# Reshaping a minibinder against a bacterial RidA protein

The target was a bacterial protein of the RidA family, and the binder was a helical minibinder of 90 residues.

Target sequence: MSRDIILPDSSRGAYDAFHFAPGVRVGDLVVLSGQIGTTASGQIPKDAAEEFRNAWNAVGAVLNAAGLNFDAIVEYTTFHVGLREHLATFMKVRDEFIQEPWPAWTAIGVSELAVPGARVEIRVMAKRGASLRGDT

Starting binder: SEELFDEGYEEFQELLGEVENLPPDEAKAKIKEFFKNFMKEVVKDSGETEMTPAMQKAYDTVNKVIDSAFEAKDYGGFPYIILYLRAMLN

Folding the sequences together gives this model.
């Protein structure tokens, strides 16, 4: 089974230097690396809602590079610094992107993320044709 | 030391805010100068008198990341640069 790297042109530098793909396609399955919510300049915003929205937009960019959108998500896991403080804001922002039928979700509080100051990292598993059986 | 990389990360984040609205060539030059100076601090912190081969390799990689980011107009890798240097050199 061959693997296809989902690599937007904009991610080439990080891929080459840091040795992780934004996404990997294996058959119908697309697995994304965790996405964080940096600004266009690479900073973590001070505002949590802005960060969370940026993280979902980053997820969307990788999905779009795979020819998918948010309705292809079957499962996502979110890693949070300050989970209980930020969960309500995260869910409000998440609902701007995720619609019924709701994908599987796990939310985990962690002591830190690799990027200092990051409050969320979103890991997504998507599937081409997730609605093939006429469910949508 | 851990403090060197923690302080470097914070300083780099501040620099990214400062250069955000500069012309790309000027922003790139300031970022490259920042890491040139940061590597001098890494050498000093390590007790060496000049860059080791490992330091030079890591520095070359950082310059490639910076070049690629400005070519693609995508800076999403920048928060990882200091983390990379910490992992390779600390």
């Amino acid at each position: 089974m061959s693997r296809d790297i989902i690599l937007p042109d904009s991610s080439r530098g990080a891929y080459d230097a840091f040795h992780f793909a934004p996404g990997v396609r294996v058959g119908d399955l697309v697995v994304l690396s965790g996405q964080i919510g940096t600004t266009a300049s690479g900073q973590i915003p001070k505002d949590a809602a802005e960060e969370f929205r940026n993280a979902w937009n980053a997820v969307g960019a990788v999905l779009n590079a795979a020819g998918l959108n948010f309705d292809a998500i079957v499962e996502y896991t979110t890693f949070h610094v300050g989970l209980r403080e930020h969960l309500a804001t995260f869910m409000k922002v998440r609902d701007e992107f995720i619609q019924e039928p709701w994908p599987a979700w796990t939310a985990i509080g962690v002591s830190e993320l690799a990027v200092p100051g990051a409050r969320v990292e979103i890991r997504v598993m998507a599937k081409r044709g997730a609605s093939l059986r006429g469910d949508t | 030391s851990e403090e060197l990389f923690d302080e470097g990360y914070e300083e780099f984040q501040e620099l990214l805010g400062e250069v955000e609205n500069l012309p790309p060539d000027e922003a790139k030059a300031k970022i490259k100068e920042f890491f040139k100076n940061f590597m001098k601090e890494v050498v000093k912190d390590s007790g060496e008198t000049e860059m080791t081969p490992a330091m030079q390799k890591a520095y070359d990689t950082v310059n490639k990341v910076i070049d690629s980011a400005f070519e693609a107009k995508d800076y999403g890798g920048f928060p990882y640069i200091i983390l990379y240097l910490r992992a390779m050199l600390n």

The site on the target comprised a helical stretch carrying S10, A17 and F18, a loop from I36 to I44, and another loop holding A114, V115 and P116. The binder faced it with helices 1, 3 and 4.

Every structure and binding outcome here was computed, and none was measured. Each variant was built from, and compared with, the best design so far, called the baseline.

## Variant 1

Y9->F and Y75->F presumably made the binder superior to the starting design in binding the target. In helix 1, Y9 had hydrogen-bonded to the backbone of target P116; F9 gave up that bond but lay against both V115 and P116. In helix 4, position 75 kept its contact with target S41. A purely nonpolar ring may have suited the valine and proline, though neither substitution was tested alone. Both entered the baseline.

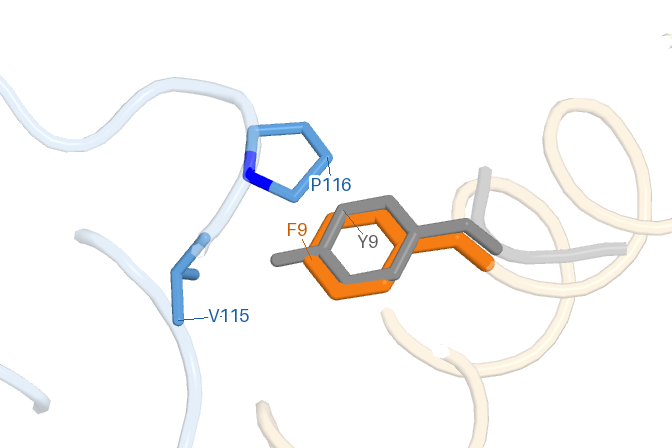
Y9->F beside target V115 and P116, with the old side chain gray, the new one orange and target residues blue. Here and below, any dashes link polar atoms that lie close in one sampled model; some don't hold up in repeat predictions, and the text doesn't count them.

## Variant 2

Given E20->H, D74->E, F75->Y and L83->F, the variant was expected to fall short of the baseline. H20 reached target S41, and Y75 stayed against it. However, lengthening the binder's loop residue D74 cost its hydrogen bond to target S10, F83 touched A114 without V115, and binder L16 left target G42. These losses plausibly outweighed the added contact.

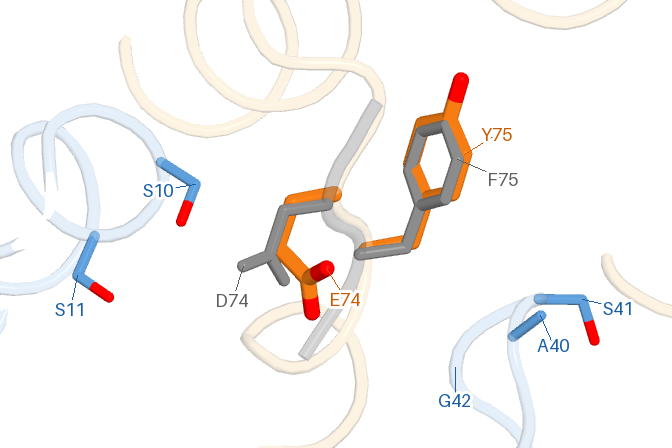
F75->Y and D74->E near target S10, S11 and A40 to G42.

## Variant 3

The predicted effect of E20->M and L83->F on binding was negative. M20 reached target S41, while the bulkier F83 again lost V115. Binder Q13 settled against target Q43 but lost its hydrogen bond to the I44 backbone, and binder L16 left G42, suggesting a disturbed fit along helix 1.

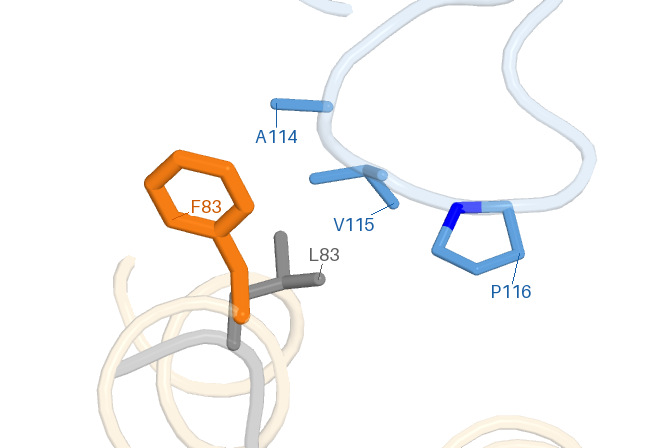
L83->F beside target A114, V115 and P116.

## Variant 4

The binder was altered by F9->M, Q13->F, L16->F and A72->V. Its predicted grip was greatly loosened, and it could not be placed reliably on the target. Previously, Q13 had hydrogen-bonded to target Q43 and I44, with L16 resting on G42 and Q43. Phenylalanine has no side-chain hydrogen-bonding group and may have crowded this loop, but any of the substitutions could have contributed.

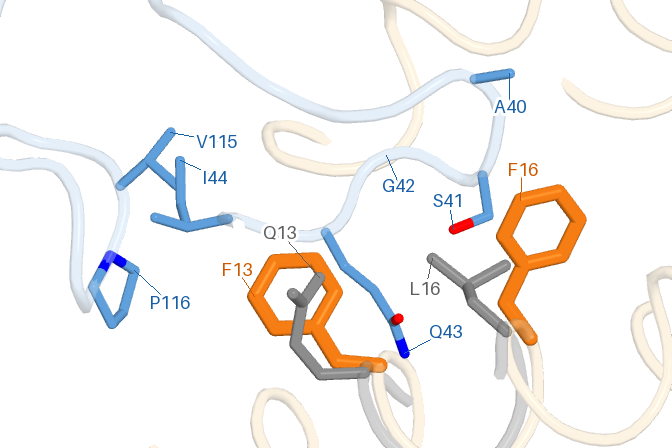
Q13->F and L16->F with target A40 to I44, V115 and P116.

## Variant 5

Following Q13->I and E20->Y, the modelled complex showed severely impaired binding and no dependable arrangement. E20 had only grazed target S41 and Q43, whereas Q13 had bonded to the I44 backbone. Replacing its amide with a branched hydrocarbon was therefore the likelier cause.

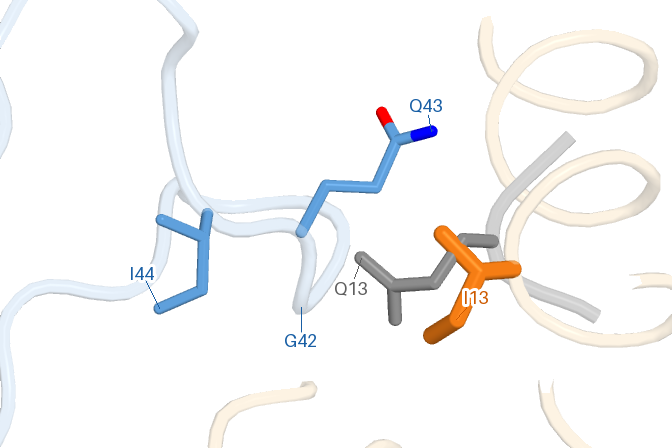
Q13->I beside target G42, Q43 and I44.

## Variant 6

With Q13->V, E20->M, I81->Q and L83->E, predicted affinity was sharply diminished versus the baseline, and the binder's position became uncertain. Valine could not replace the Q13 amide, and E83 put a charge where leucine had met the target's nonpolar A114 and V115. Either could have been costly; I81 had scarcely reached target F18.

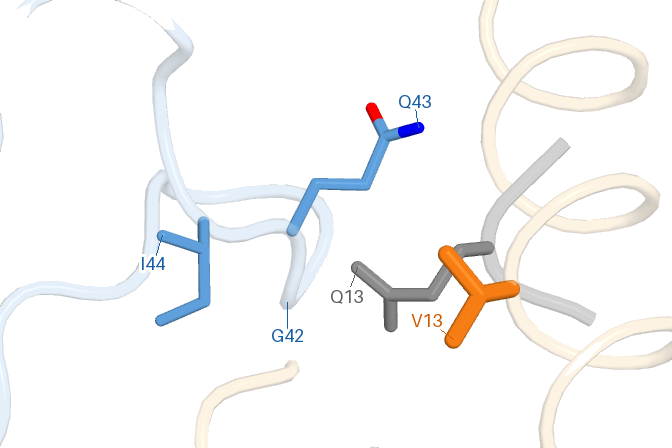
Q13->V beside target G42, Q43 and I44.

## Variant 7

F9->Y, F75->Y, G76->N and Y80->F presumably made the binder far inferior to the baseline, leaving no trustworthy model of the complex. The first two restored the starting residues, so suspicion fell mainly on the others. N76 added a side chain close to target T38, and F80 removed the hydroxyl from a ring nestled among target F18, I36 and V115.

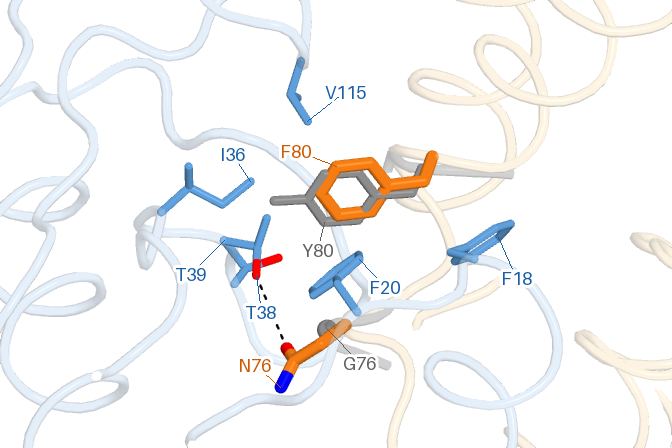
Y80->F and G76->N with target F18, F20, I36, T38, T39 and V115.

## Variant 8

Given L16->F, S68->D, P79->Y and Y84->F, the variant was expected to fall far short of the baseline, and no reliable binding geometry emerged. The compact P79 had fitted against target T38, G42 and V115, where tyrosine may have been too large. Changes opposite target Q43, G13 and F18 came with it, so the cause remained open.

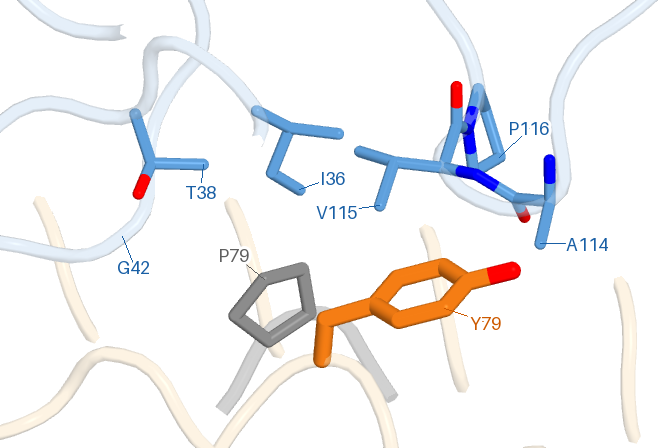
P79->Y with target I36, T38, G42 and A114 to P116.

## Variant 9

The computed effect of E11->R, D74->A, F75->L and Y80->L on binding was negative. Position 11 made no lasting contact, and L75 still met target S41. A74 could not hydrogen-bond to target S10, while L80 kept F18 but traded I36 and V115 for target F20. A new bond from the binder's G76 backbone to target T38 apparently did not compensate.

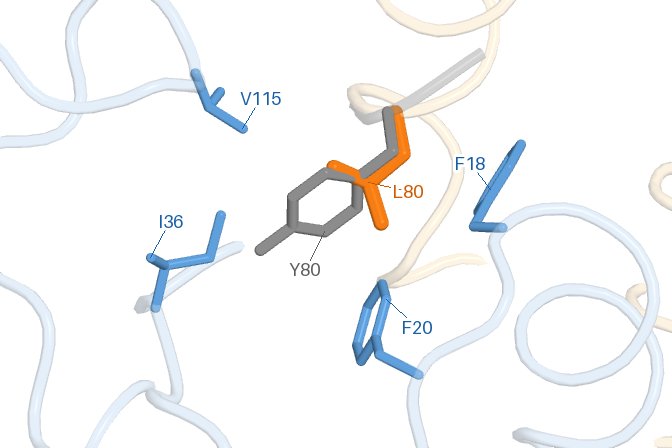
Y80->L among target F18, F20, I36 and V115.

## Variant 10

The binder was altered by E10->D, V65->F, S68->H and P79->A. Its predicted grip was tightened. In helix 3, V65 had touched only target F18, but F65 spread across G13, A14, A17 and F18. S68 had hardly reached the target, whereas H68 lay against S10, R12 and G13 and hydrogen-bonded to the backbone of target D9 and G13.

Small glycine and alanine residues leave room on a helix surface, which these rings probably filled. Meanwhile, binder D10 made no stable contact, A79 kept only target V115, binder L83 lost V115, and binder Q13 gained contact with Q43. All four substitutions entered the baseline, with none isolated as the cause.

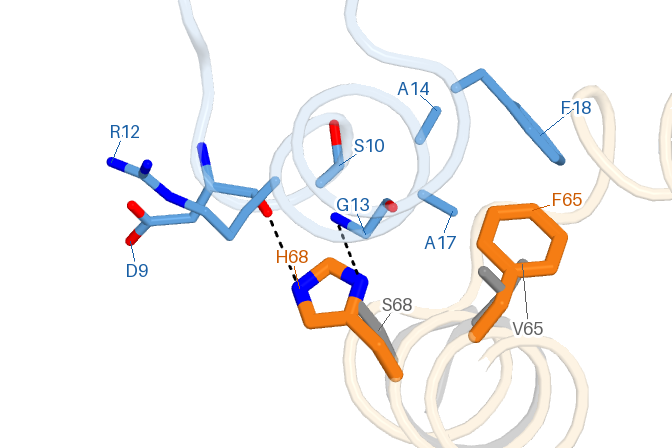
V65->F and S68->H against target D9, S10, R12, G13, A14, A17 and F18.

## Variant 11

Following F9->M and A79->P, the modelled complex showed greatly impaired binding. P79 recovered contacts with target T38 and G42, but M9 held only P116, losing V115. Binder Q13 also lost its hydrogen bonds to the backbone of target G42 and I44 and no longer leaned on Q43. The phenylalanine may have helped hold helix 1 in place.

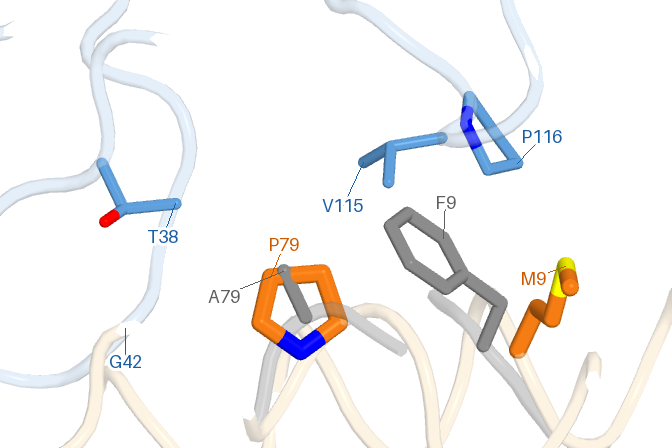
A79->P and F9->M with target T38, G42, V115 and P116.

## Variant 12

With Q13->S and F78->L, predicted affinity dropped steeply, and the binder found no convincing placement. F78 had only brushed target S41 and G42, although it may have supported the binder's fold. Serine is polar, but was probably too short to reach the G42 and I44 backbone as glutamine had.

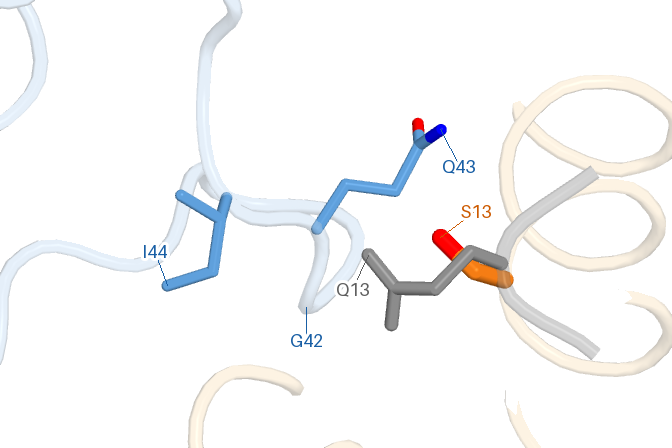
Q13->S beside target G42, Q43 and I44.

## Variant 13

F9->Y and F75->A presumably made the binder inferior to the baseline. A75 still touched target S41, and the binder's backbone gained hydrogen bonds to target A40 and T38. Yet Y9 lost target V115, and binder Q13 lost its bond to I44. As with methionine, replacing F9 coincided with poorer contacts along helix 1.

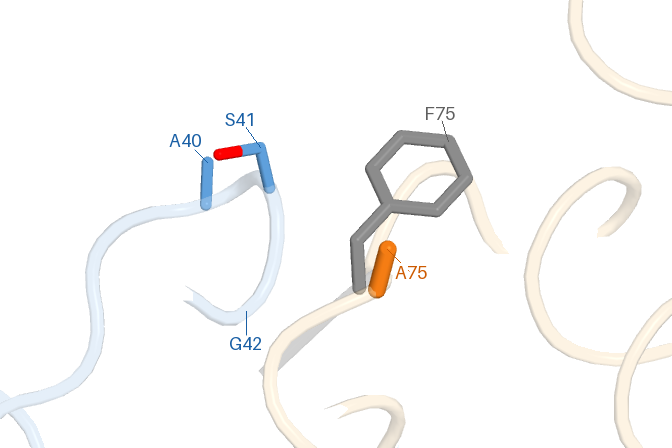
F75->A beside target A40, S41 and G42.

## Variant 14

Given G77->L and A79->Y, the variant was expected to bind far more weakly than the baseline. L77 only skimmed target A14 and F18, while Y79 reached I36, T38 and V115. Binder Y80 lost I36 and V115 and met target F20 instead. Despite gains at target S41 and T38, the new ring seemed to have displaced a useful neighbor.

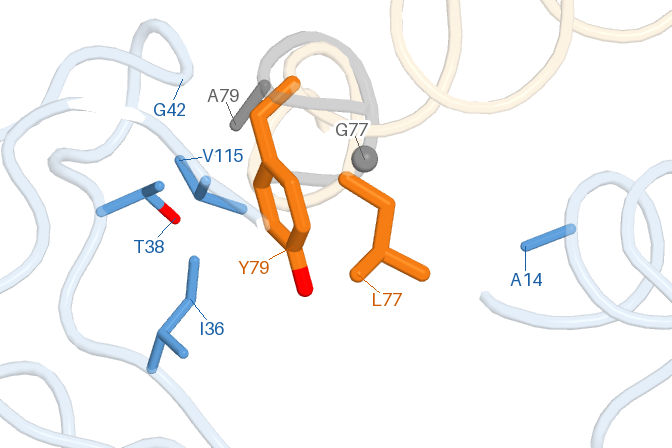
A79->Y and G77->L with target A14, I36, T38, G42 and V115.

## Variant 15

The predicted effect of L16->R and L83->W on binding was strongly negative. W83 kept the contact with target A114. R16 hydrogen-bonded to the backbone of target S41 but abandoned leucine's contacts with G42 and Q43, and binder Q13 lost its bonds to G42 and I44. The long, charged side chain may have unsettled this polar anchor.

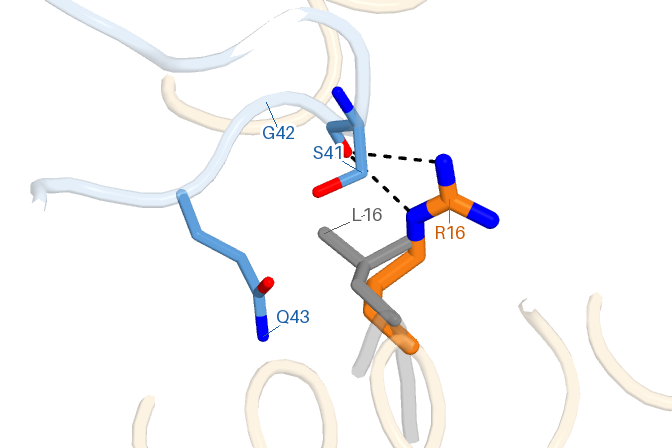
L16->R beside target S41, G42 and Q43.

## Variant 16

The binder was altered by L16->R, A72->S, D74->E and L83->M. Its predicted grip was loosened. R16 bonded to target S41 and this time retained Q43, but binder Q13 again lost its bonds to G42 and I44, strengthening the case against arginine. S72 and E74 still touched target S10, though without the hydrogen bond D74 had made, and M83 scarcely reached A114.

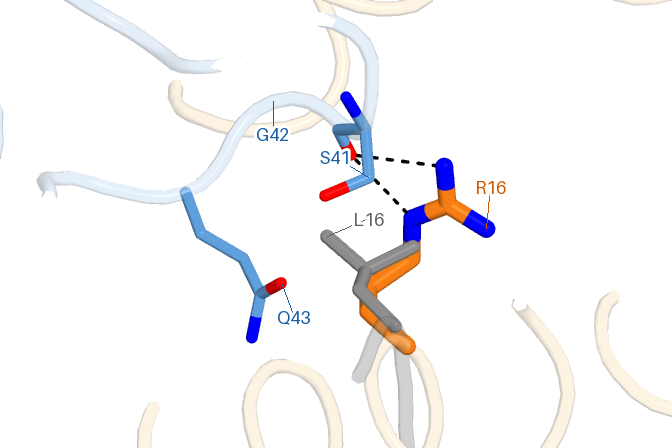
L16->R with target S41, G42 and Q43.

## Variant 17

Following E3->K, A54->E, F75->Y and G77->N, the modelled complex showed essentially unchanged binding. Positions 3 and 54 had no persistent target contacts. Y75 added target A40 to S41, N77 reached A14, and the binder's G76 backbone bonded to T38, while binder Q13 lay less closely against Q43. The extra contacts brought no net benefit, and the baseline was kept.

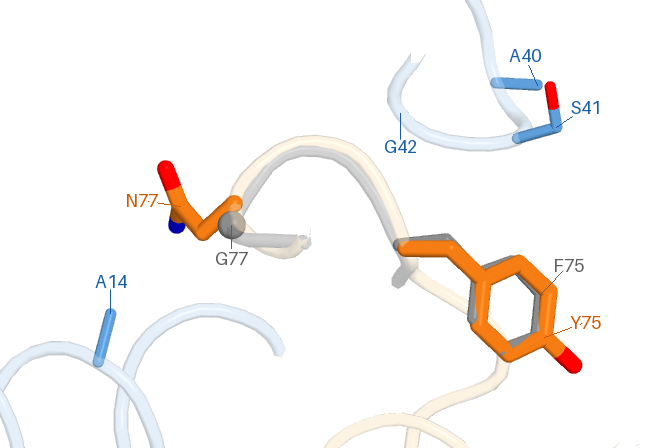
F75->Y and G77->N with target A14, A40, S41 and G42.

## Variant 18

With P24->A and L83->P, predicted affinity improved greatly over the baseline. Position 24, in helix 2, had no steady contact with the target, and P83 touched target A114 just as leucine had. The contacts did not explain the gain. Proline restricts the backbone and often bends helices, so removing one and adding another may have adjusted the binder's shape. Both substitutions were carried forward.

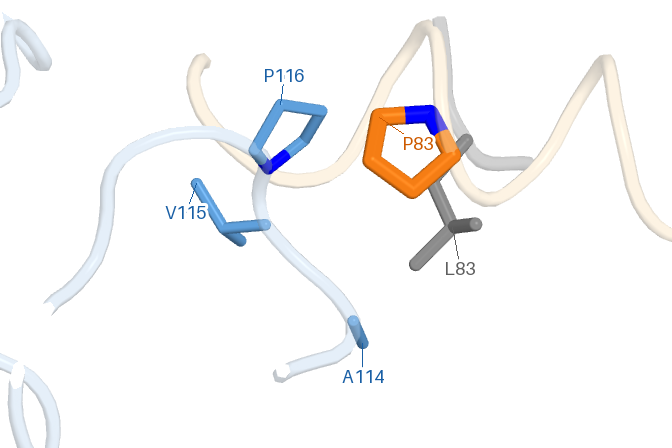
L83->P beside target A114, V115 and P116.

## Variant 19

F75->S and A79->R presumably made the binder far inferior to the baseline, and its placement became unreliable. S75 removed the ring that had rested on target S41, while R79 put a long, charged side chain where alanine had met V115. Since alanine at position 75 had still allowed a defined complex, arginine was the stronger suspect.

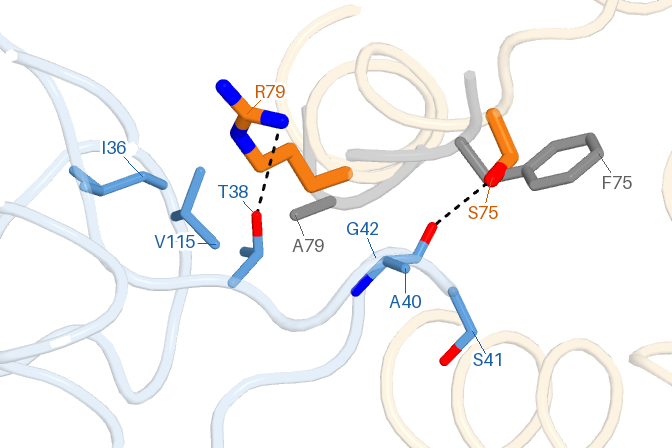
A79->R and F75->S with target I36, T38, A40 to G42 and V115.

## What this target favors

The best design was variant 18, which had a confidently modelled interface and was predicted to bind far better than the start. It carried Y9->F, E10->D, P24->A, V65->F, S68->H, Y75->F, P79->A and L83->P.

Final binder: SEELFDEGFDEFQELLGEVENLPADEAKAKIKEFFKNFMKEVVKDSGETEMTPAMQKAYDTVNKFIDHAFEAKDFGGFAYIIPYLRAMLN

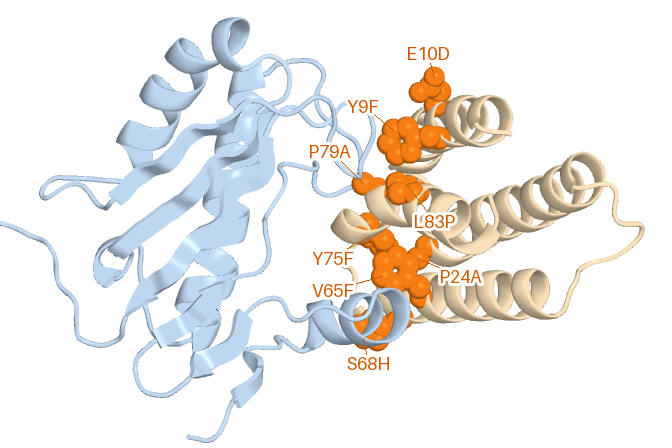
The final complex, with the target pale blue, the binder pale orange and side chains that differ from the start shown as orange spheres.

In helix 1, the predictions favored F9 against target V115 and P116, a glutamine at position 13 to hydrogen-bond with the G42 and I44 backbone, and L16 beside it. Against the target's helix, they favored rings on the binder: F65 over the small residues and F18, and H68 bonding to the G13 backbone. The binder's short, acidic D74 supplied a hydrogen bond to target S10.

In helix 4, they favored a small residue at position 79, leaving Y80 room among target F18, I36 and V115. Position 75 accepted phenylalanine or tyrosine, and proline at 83 did well when paired with A24.

The predictions argued against replacing Q13, putting arginine or phenylalanine at 16, or placing large side chains at 79 or 83. Because substitutions always came in groups, these preferences remained inferences. Across the series, new contacts tended to be a poor trade when they cost the binder those of Q13 or Y80.